Engineer: The target is adenylate kinase from Sphingomonas gei.

Target sequence: MSLRRAPKACRFASSPCCNMCSCILVFGVSGVGKTTACENYVARHPGFLFVSASALLKSIQAASAEELRTAKREQIIENQALLPDALKRYRLGRRNHRILLDAHAVIDNDRALVEVPVSVIGALEPTLLVLLEATPAEIAKRRSADARPRPLRDLQAIAREITAERTAVEAYGVQLGLDVAVATVGPHFSLDDILGR

Starting minibinder sequence: EEEEEDDDDDDDDAELRELARRIAQKRRKKARARFPDSSIVKVRLRRERSSDGGGGDGDDATFKVQFYFRSKKNPDNTFYLRRYFRVRLR

A model of the two together, with the target as the first chain:
Amino acid sequence: MSLRRAPKACRFASSPCCNMCSCILVFGVSGVGKTTACENYVARHPGFLFVSASALLKSIQAASAEELRTAKREQIIENQALLPDALKRYRLGRRNHRILLDAHAVIDNDRALVEVPVSVIGALEPTLLVLLEATPAEIAKRRSADARPRPLRDLQAIAREITAERTAVEAYGVQLGLDVAVATVGPHFSLDDILGR
Amino acid sequence: EEEEEDDDDDDDDAELRELARRIAQKRRKKARARFPDSSIVKVRLRRERSSDGGGGDGDDATFKVQFYFRSKKNPDNTFYLRRYFRVRLR
């Protein structure tokens, strides 16, 4: 299934409905609480929609999320390069909404940590990068409560994932000239403080 | 109450550092307006020592500014905003 060239709608227009429909990228390792934080936010803010990078890729590829994650390094990078066009397609019919995008800076394919190229992140044209963090112990606890049948990563492996994610997101901010908001997910955490009430 | 922290290297050009402080103050105002439900409690300004920032001349430096926020509603909730910017004399 191939994408047609996107309509020439609005990506450069000066009108309010076509002005920079903002995309905010939310990063953080698996188990940090990204989905809950984003779902809670959009439930209170009808001008926002929440979508994950994996859902966007599945909309243009016949592959499961697990097949996408465990692919070889080169295939992961090729798949991630499709995200900008997938997002443009998703926005058709949704131009009045701002997007929270659950994104990956680093993908664990069970063999290595694969970094998403900055060119992919830049092509998404985000206005803010948000990085959510928690301690390795908190991440391990949340992952062990997950019913999925996979081996637990030890605390050092989780710490390496956290460091790799932070390093990549920081580099995106430097290279793209974007603000990076970094927050710890605690019991009272809400994206309202970062994104507005 | 807000706290400021600068990285005072002896080799820093005082003119570059002063210009960086002015830029950081402008960004502080924008950051404060952007997050109205939080207060700035700390500002940290550092000159980045590029491991390889390219062959820039001595008139060009990169600075990192971090604005630390505390939520007005839930004071245990904090976050920081990090931004890089370049400073060039003339």

Analyst: All structures and binding changes here are computational predictions, not experimental observations.

Engineer: What does R34L/N77H do to the starting binder?

Analyst: It is predicted to be deleterious. In binder helix 1, leucine cannot keep Arg34's salt bridge to target Asp179. In a loop, His77 merely reproduces asparagine's packing and hydrogen bond with target His188. Binder Asp37 also leaves target Arg197, so the lost contacts may be the cost.

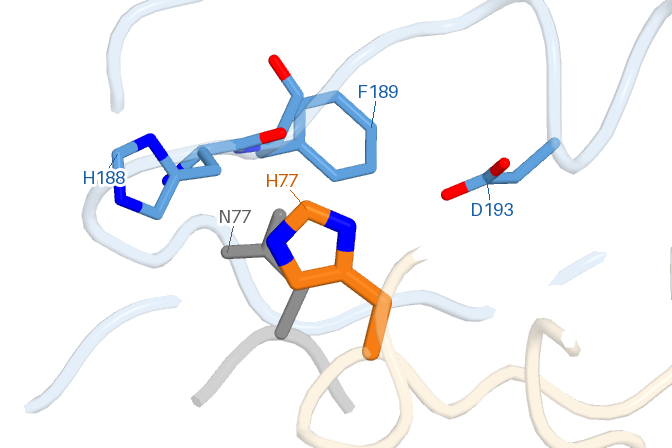
N77H beside target His188, Phe189 and Asp193, with the old side chain gray, the new one orange and target residues blue. In every panel, a dashed line is a polar contact in that particular model; the text goes by what most predictions agree on, which may be fewer bonds.

Engineer: What about S71T/K73R, in strand 3 and the following loop?

Analyst: The modelled interface deteriorates. Arg73 gains a salt bridge to target Asp193 but, like lysine, sits near the target's positive Arg197. Thr71 rests against Asp193 without serine's hydrogen bond, possibly a poor trade.

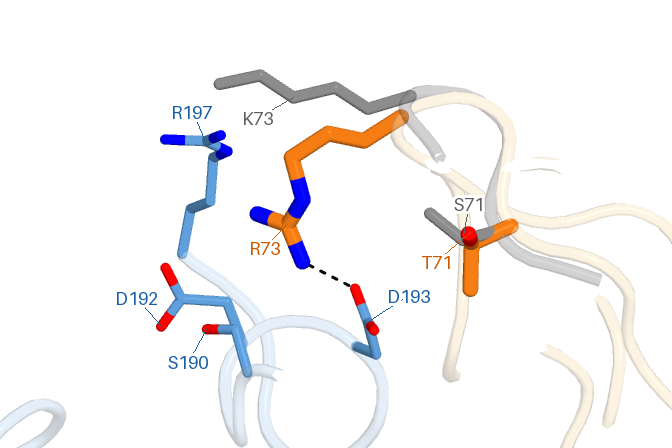
S71T and K73R near target Asp192, Asp193 and Arg197.

Engineer: And R34N/S38R/K73D?

Analyst: This candidate is predicted to be deleterious. In strand 2, Arg38 forms a salt bridge with target Asp193, which serine only grazed, and Asp73 removes a like-charge pairing with target Arg197. However, binder Ser71 loses its hydrogen bond to Asp193, and position 34 its bridge to target Asp179, which may outweigh those gains.

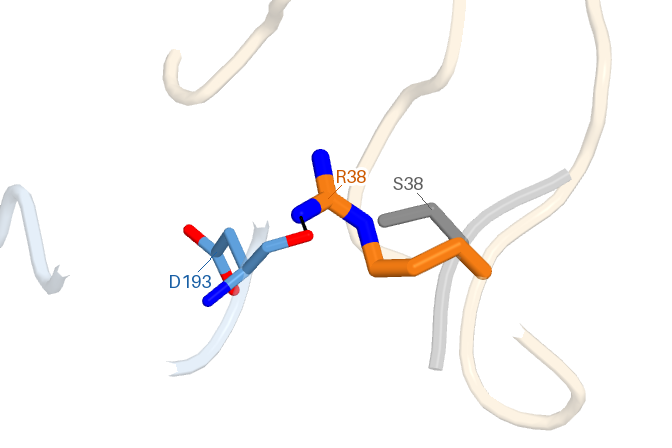
S38R beside target Asp193.

Engineer: How does F35R/S71N fare?

Analyst: The modelled interface improves, and this becomes the parent sequence. Loop residue Phe35 lay against target Ile194, whereas arginine hydrogen-bonds to that residue's backbone. Asn71 preserves the hydrogen bond to target Asp193. Hydrogen-bond donors seem to suit this end of the target helix, even though binder Arg34 loses its salt bridge. Neither change can be credited alone.

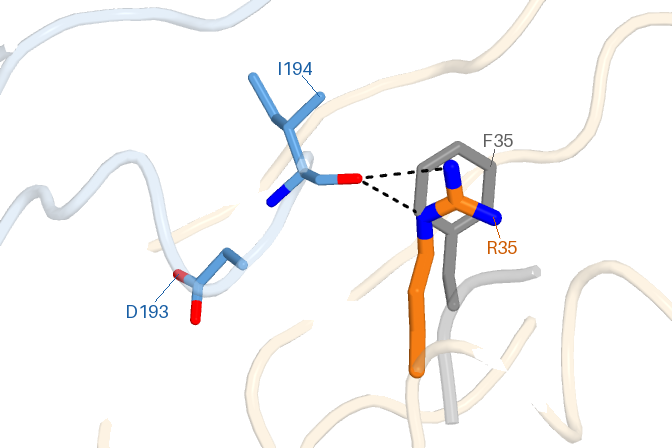
F35R beside target Asp193 and Ile194.

Engineer: On that parent, what does S38E/R82K do?

Analyst: It is predicted to be strongly deleterious. In strand 4, Lys82 keeps arginine's salt bridge to target Glu170 and backbone bond to Val180. Glu38, though, puts a negative charge beside target Asp193, and the binder shifts. Repulsion is a plausible cause.

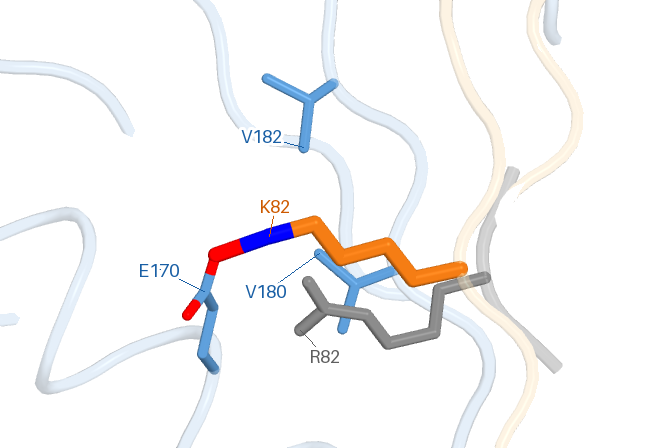
R82K with target Glu170, Val180 and Val182.

Engineer: What happens with R34I/N71Q/T78V?

Analyst: The modelled interface deteriorates sharply. Binder Arg34, although near target Arg98, was hydrogen-bonding to the backbone of target Leu195, which isoleucine's side chain cannot do. Gln71 still bonds to target Asp193, while Val78 in strand 4 gives up only a faint touch on target Ala183 and Thr184. These differences do not fully explain so large a decline.

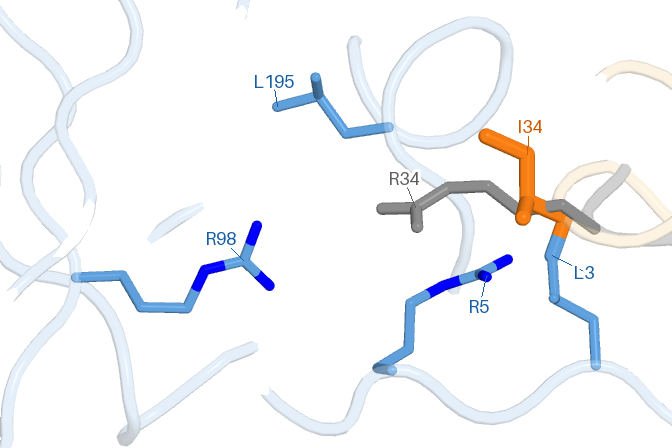
R34I among target Leu3, Arg5, Arg98 and Leu195.

Engineer: And R35Y/F79Y?

Analyst: That is predicted to be strongly deleterious, with no reliable placement of the binder. In the parent, Phe79 of strand 4 sits against target Ala183, Asp193 and Ile194. An added hydroxyl may fit that largely nonpolar patch poorly, or losing binder Arg35's hydrogen bond may matter.

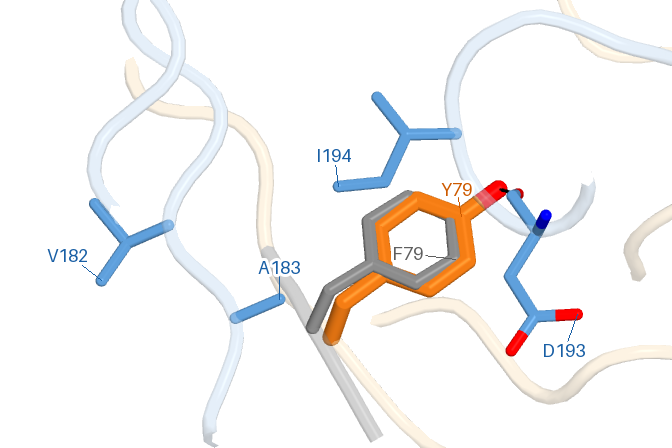
F79Y with target Ala183, Asp193 and Ile194.

Engineer: What about R34K/L81R?

Analyst: The modelled interface deteriorates. In strand 4, Arg81 retains leucine's contact with target Ala181 and also reaches Leu128 and the Ile194 backbone. Lys34 loses the bond to target Leu195. That loss, or placing a charge among nonpolar side chains, may outweigh the added contacts.

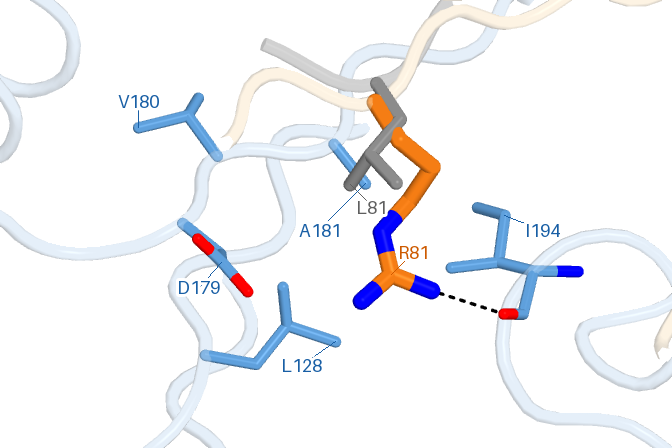
L81R near target Leu128, Ala181 and Ile194.

Engineer: How does R35K/F79L/Y84M compare?

Analyst: It is predicted to be strongly deleterious, and the bound arrangement becomes uncertain. It replaces binder Arg35 and Phe79, both partners of target Ile194, along with Tyr84, which lies on target Gly173 and Val174 farther along the binder's strand 4. Similar charge or hydrophobicity apparently does not suffice, but the effects cannot be separated.

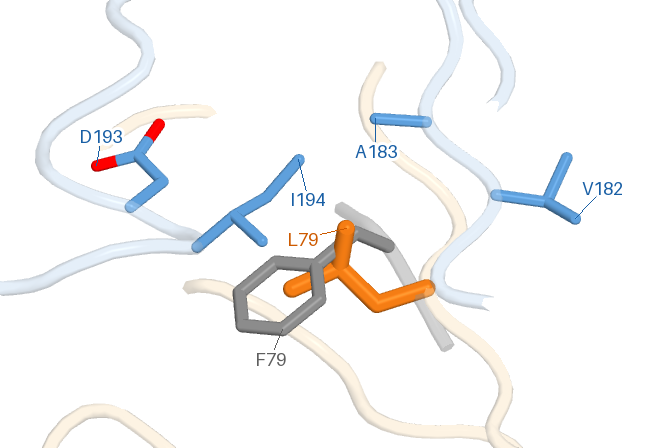
F79L with target Ala183, Asp193 and Ile194.

Engineer: What does K73E/R82A do?

Analyst: It is predicted to be beneficial and gives the new parent sequence. Binder position 73 has no lasting target contact before or after. Ala82 gives up the packing and salt bridge with target Glu170 but keeps the backbone bond to Val180. The bridge therefore looks dispensable, although the contacts do not explain the gain.

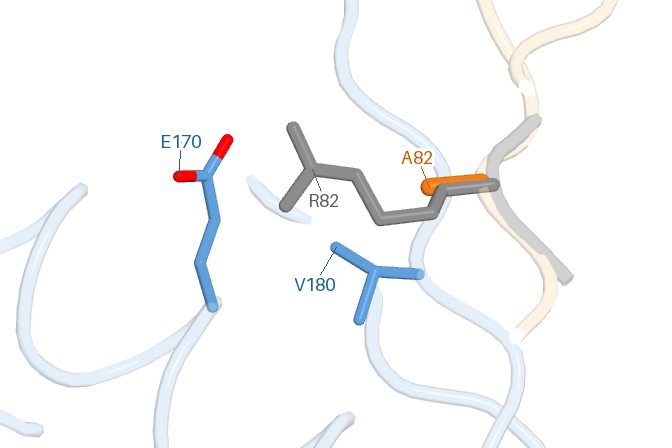
R82A beside target Glu170 and Val180.

Engineer: And D13N/V43T?

Analyst: The pair is predicted to be neutral, so the parent stays. These binder positions, in a loop and strand 2, do not engage the target in either form.

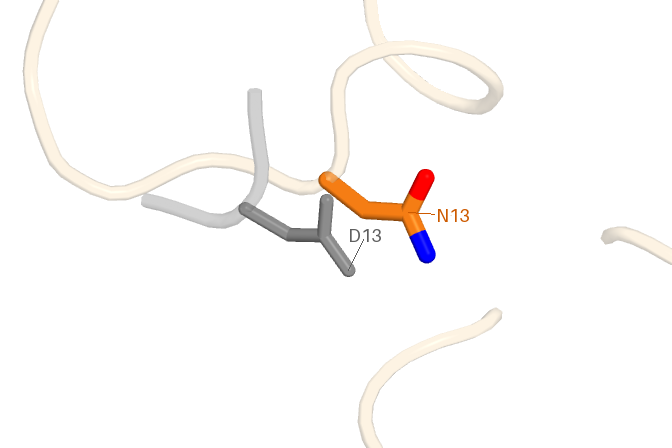
D13N, with no target residue near enough to draw.

Engineer: What happens with D37W/Y80E/V87Y?

Analyst: The modelled interface deteriorates. In strand 4, Tyr80 hydrogen-bonded to target Arg166 and Glu170; glutamate bridges to Arg166 but may sit poorly near acidic Glu170. Loop residue Trp37 trades a salt bridge with target Arg197 for packing, and Tyr87 reaches target Arg5. The binder also shifts, which obscures the cause.

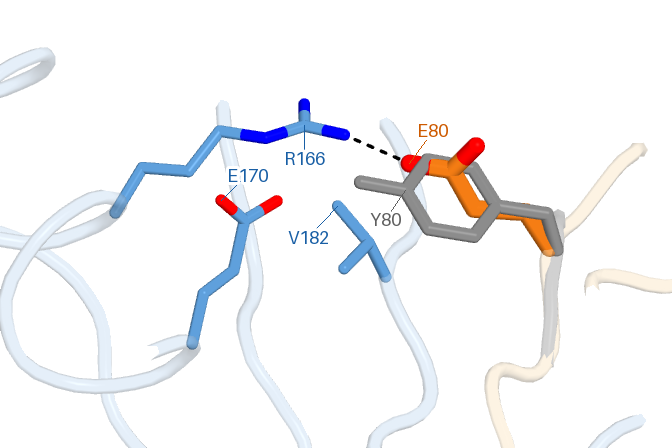
Y80E with target Arg166, Glu170 and Val182.

Engineer: What about Y80R/Y84S/F85V, all in strand 4?

Analyst: This is predicted to be strongly deleterious, leaving no trustworthy docking arrangement. It removes Tyr80's hydrogen-bonding hydroxyl and puts polar serine where Tyr84 covered target Val174. Binder Phe85 had no stable target contact, though it might support the fold. Any of these could contribute.

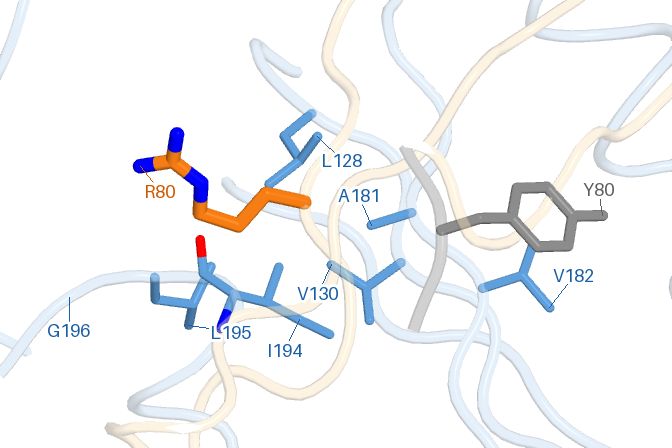
Y80R, overlaid on the parent's pose, with target residues including Ala181, Val182 and Ile194.

Engineer: And S38T/A82G?

Analyst: The modelled interface deteriorates. Thr38 makes fuller contact with target Asp193 than serine did, and Gly82 keeps the backbone bond to target Val180, so the contacts offer no clear reason. Glycine's flexibility may loosen the binder's strand.

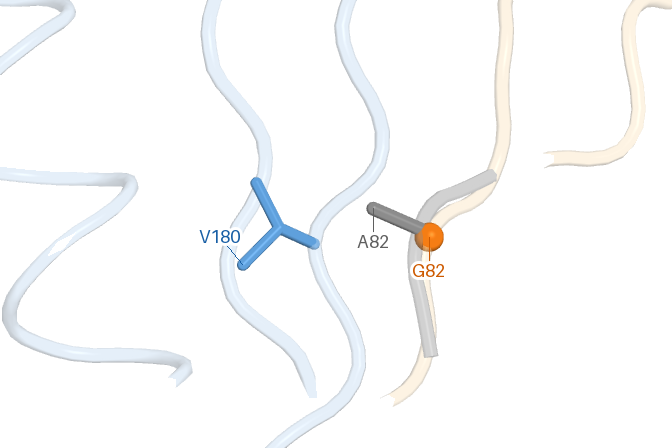
A82G beside target Val180.

Engineer: How does I23M/Y80R/R88W fare?

Analyst: It is predicted to be neutral and is not carried forward. Arg80 keeps the backbone pairing with target Val182 and replaces tyrosine's hydrogen bonds with a salt bridge to Glu170, perhaps offset by the target's nearby Arg166. Met23 in helix 1 stays off the interface, and Trp88 only brushes the target's N-terminus. Arginine thus appears tolerable at binder position 80.

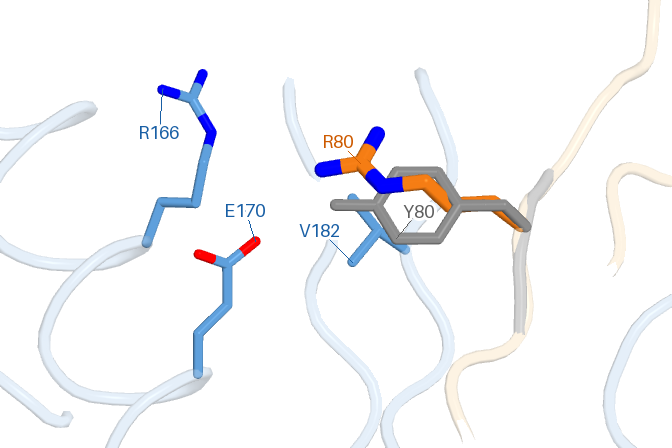
Y80R with target Arg166, Glu170 and Val182.

Engineer: What does L81M/Y84L do?

Analyst: The modelled interface deteriorates markedly. Met81 touches target Asp179 and Ala181 as leucine did, while Leu84 keeps target Val174 but loses Gly173. The binder shifts, and its Arg83 gains a bond to the backbone of target Gly177. Mismatched side-chain shape may be responsible, as the contacts themselves differ little.

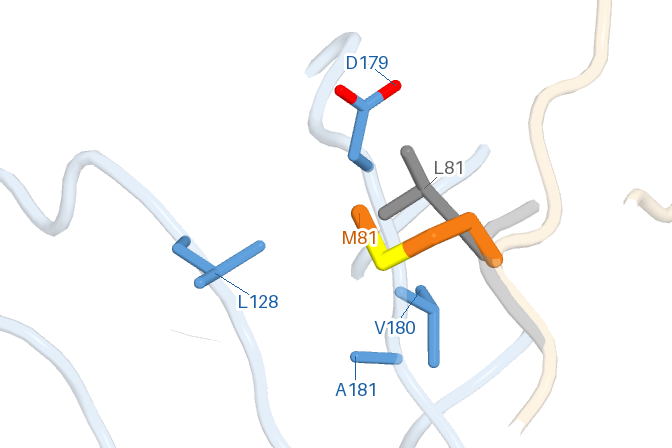
L81M near target Leu128, Asp179 and Ala181.

Engineer: And Q66T/Y80R/Y84A?

Analyst: This is predicted to be beneficial and becomes the parent sequence. Arg80 again bridges to target Glu170, and position 66 in strand 3 remains outside the interface. Ala84 keeps contact with target Val174, while binder Arg83 now lies against target Gly177 and Leu178 and bonds to the Gly177 backbone. Since Y80R also appeared in a neutral candidate, alanine may help by letting the strand settle closer, but no candidate isolates it.

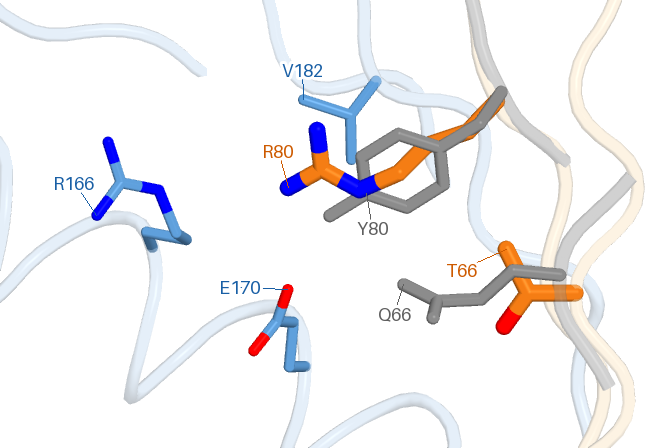
Y80R and Q66T, with target Arg166, Glu170 and Val182.

Engineer: What about D9V/K64L?

Analyst: The modelled interface is essentially unchanged, and the parent stays. Both changes remove binder charges, in a loop and strand 3, at positions with no persistent target contact before or after.

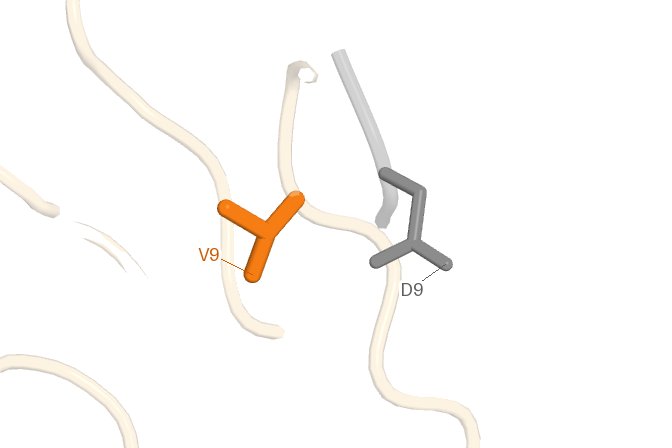
D9V, with no target residue near enough to draw.

Engineer: Which design is best overall?

Analyst: The one carrying F35R/Q66T/S71N/K73E/Y80R/R82A/Y84A. It is predicted to be far better than the start, with a confidently modelled interface.

Final sequence: EEEEEDDDDDDDDAELRELARRIAQKRRKKARARRPDSSIVKVRLRRERSSDGGGGDGDDATFKVTFYFRNKENPDNTFRLARAFRVRLR

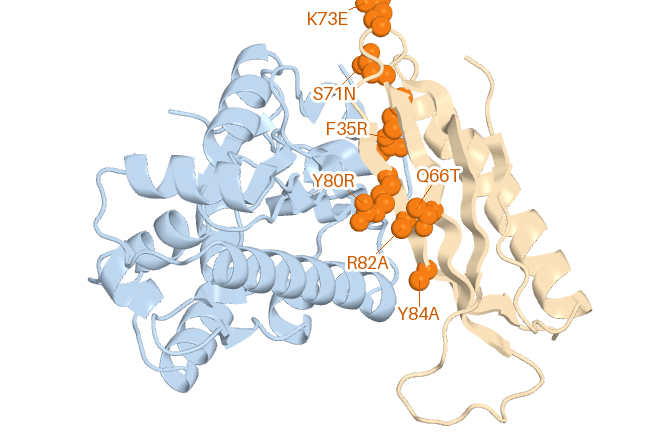
The final complex, with the target pale blue, the binder pale orange and side chains that differ from the start as orange spheres.

Engineer: What does this target want from a binder?

Analyst: The predictions favor a binder strand that pairs with the target's own, through backbone bonds from position 80 to target Val182 and from 82 to Val180. Along it, they favor hydrophobic Phe79 against target Ala183 and Ile194, and Leu81 against Ala181. Small alanines suit binder positions 82 and 84, while Arg80 and Arg83 meet the target's acidic Glu170 and Asp179, the latter also reached by binder Arg27.

Around the strand, they favor hydrogen-bond donors: binder Arg35 for the target's Ile194 backbone, Asn71 for Asp193, and Asn77 for the His188 backbone.

They disfavor candidates that replace binder Arg34, Ser38, Phe79 or Leu81, or put glutamate at 80, glycine at 82, or leucine, methionine or serine at 84. Those changes all came alongside others, so each warning is an inference. Extra contacts or salt bridges alone do not ensure better predicted binding.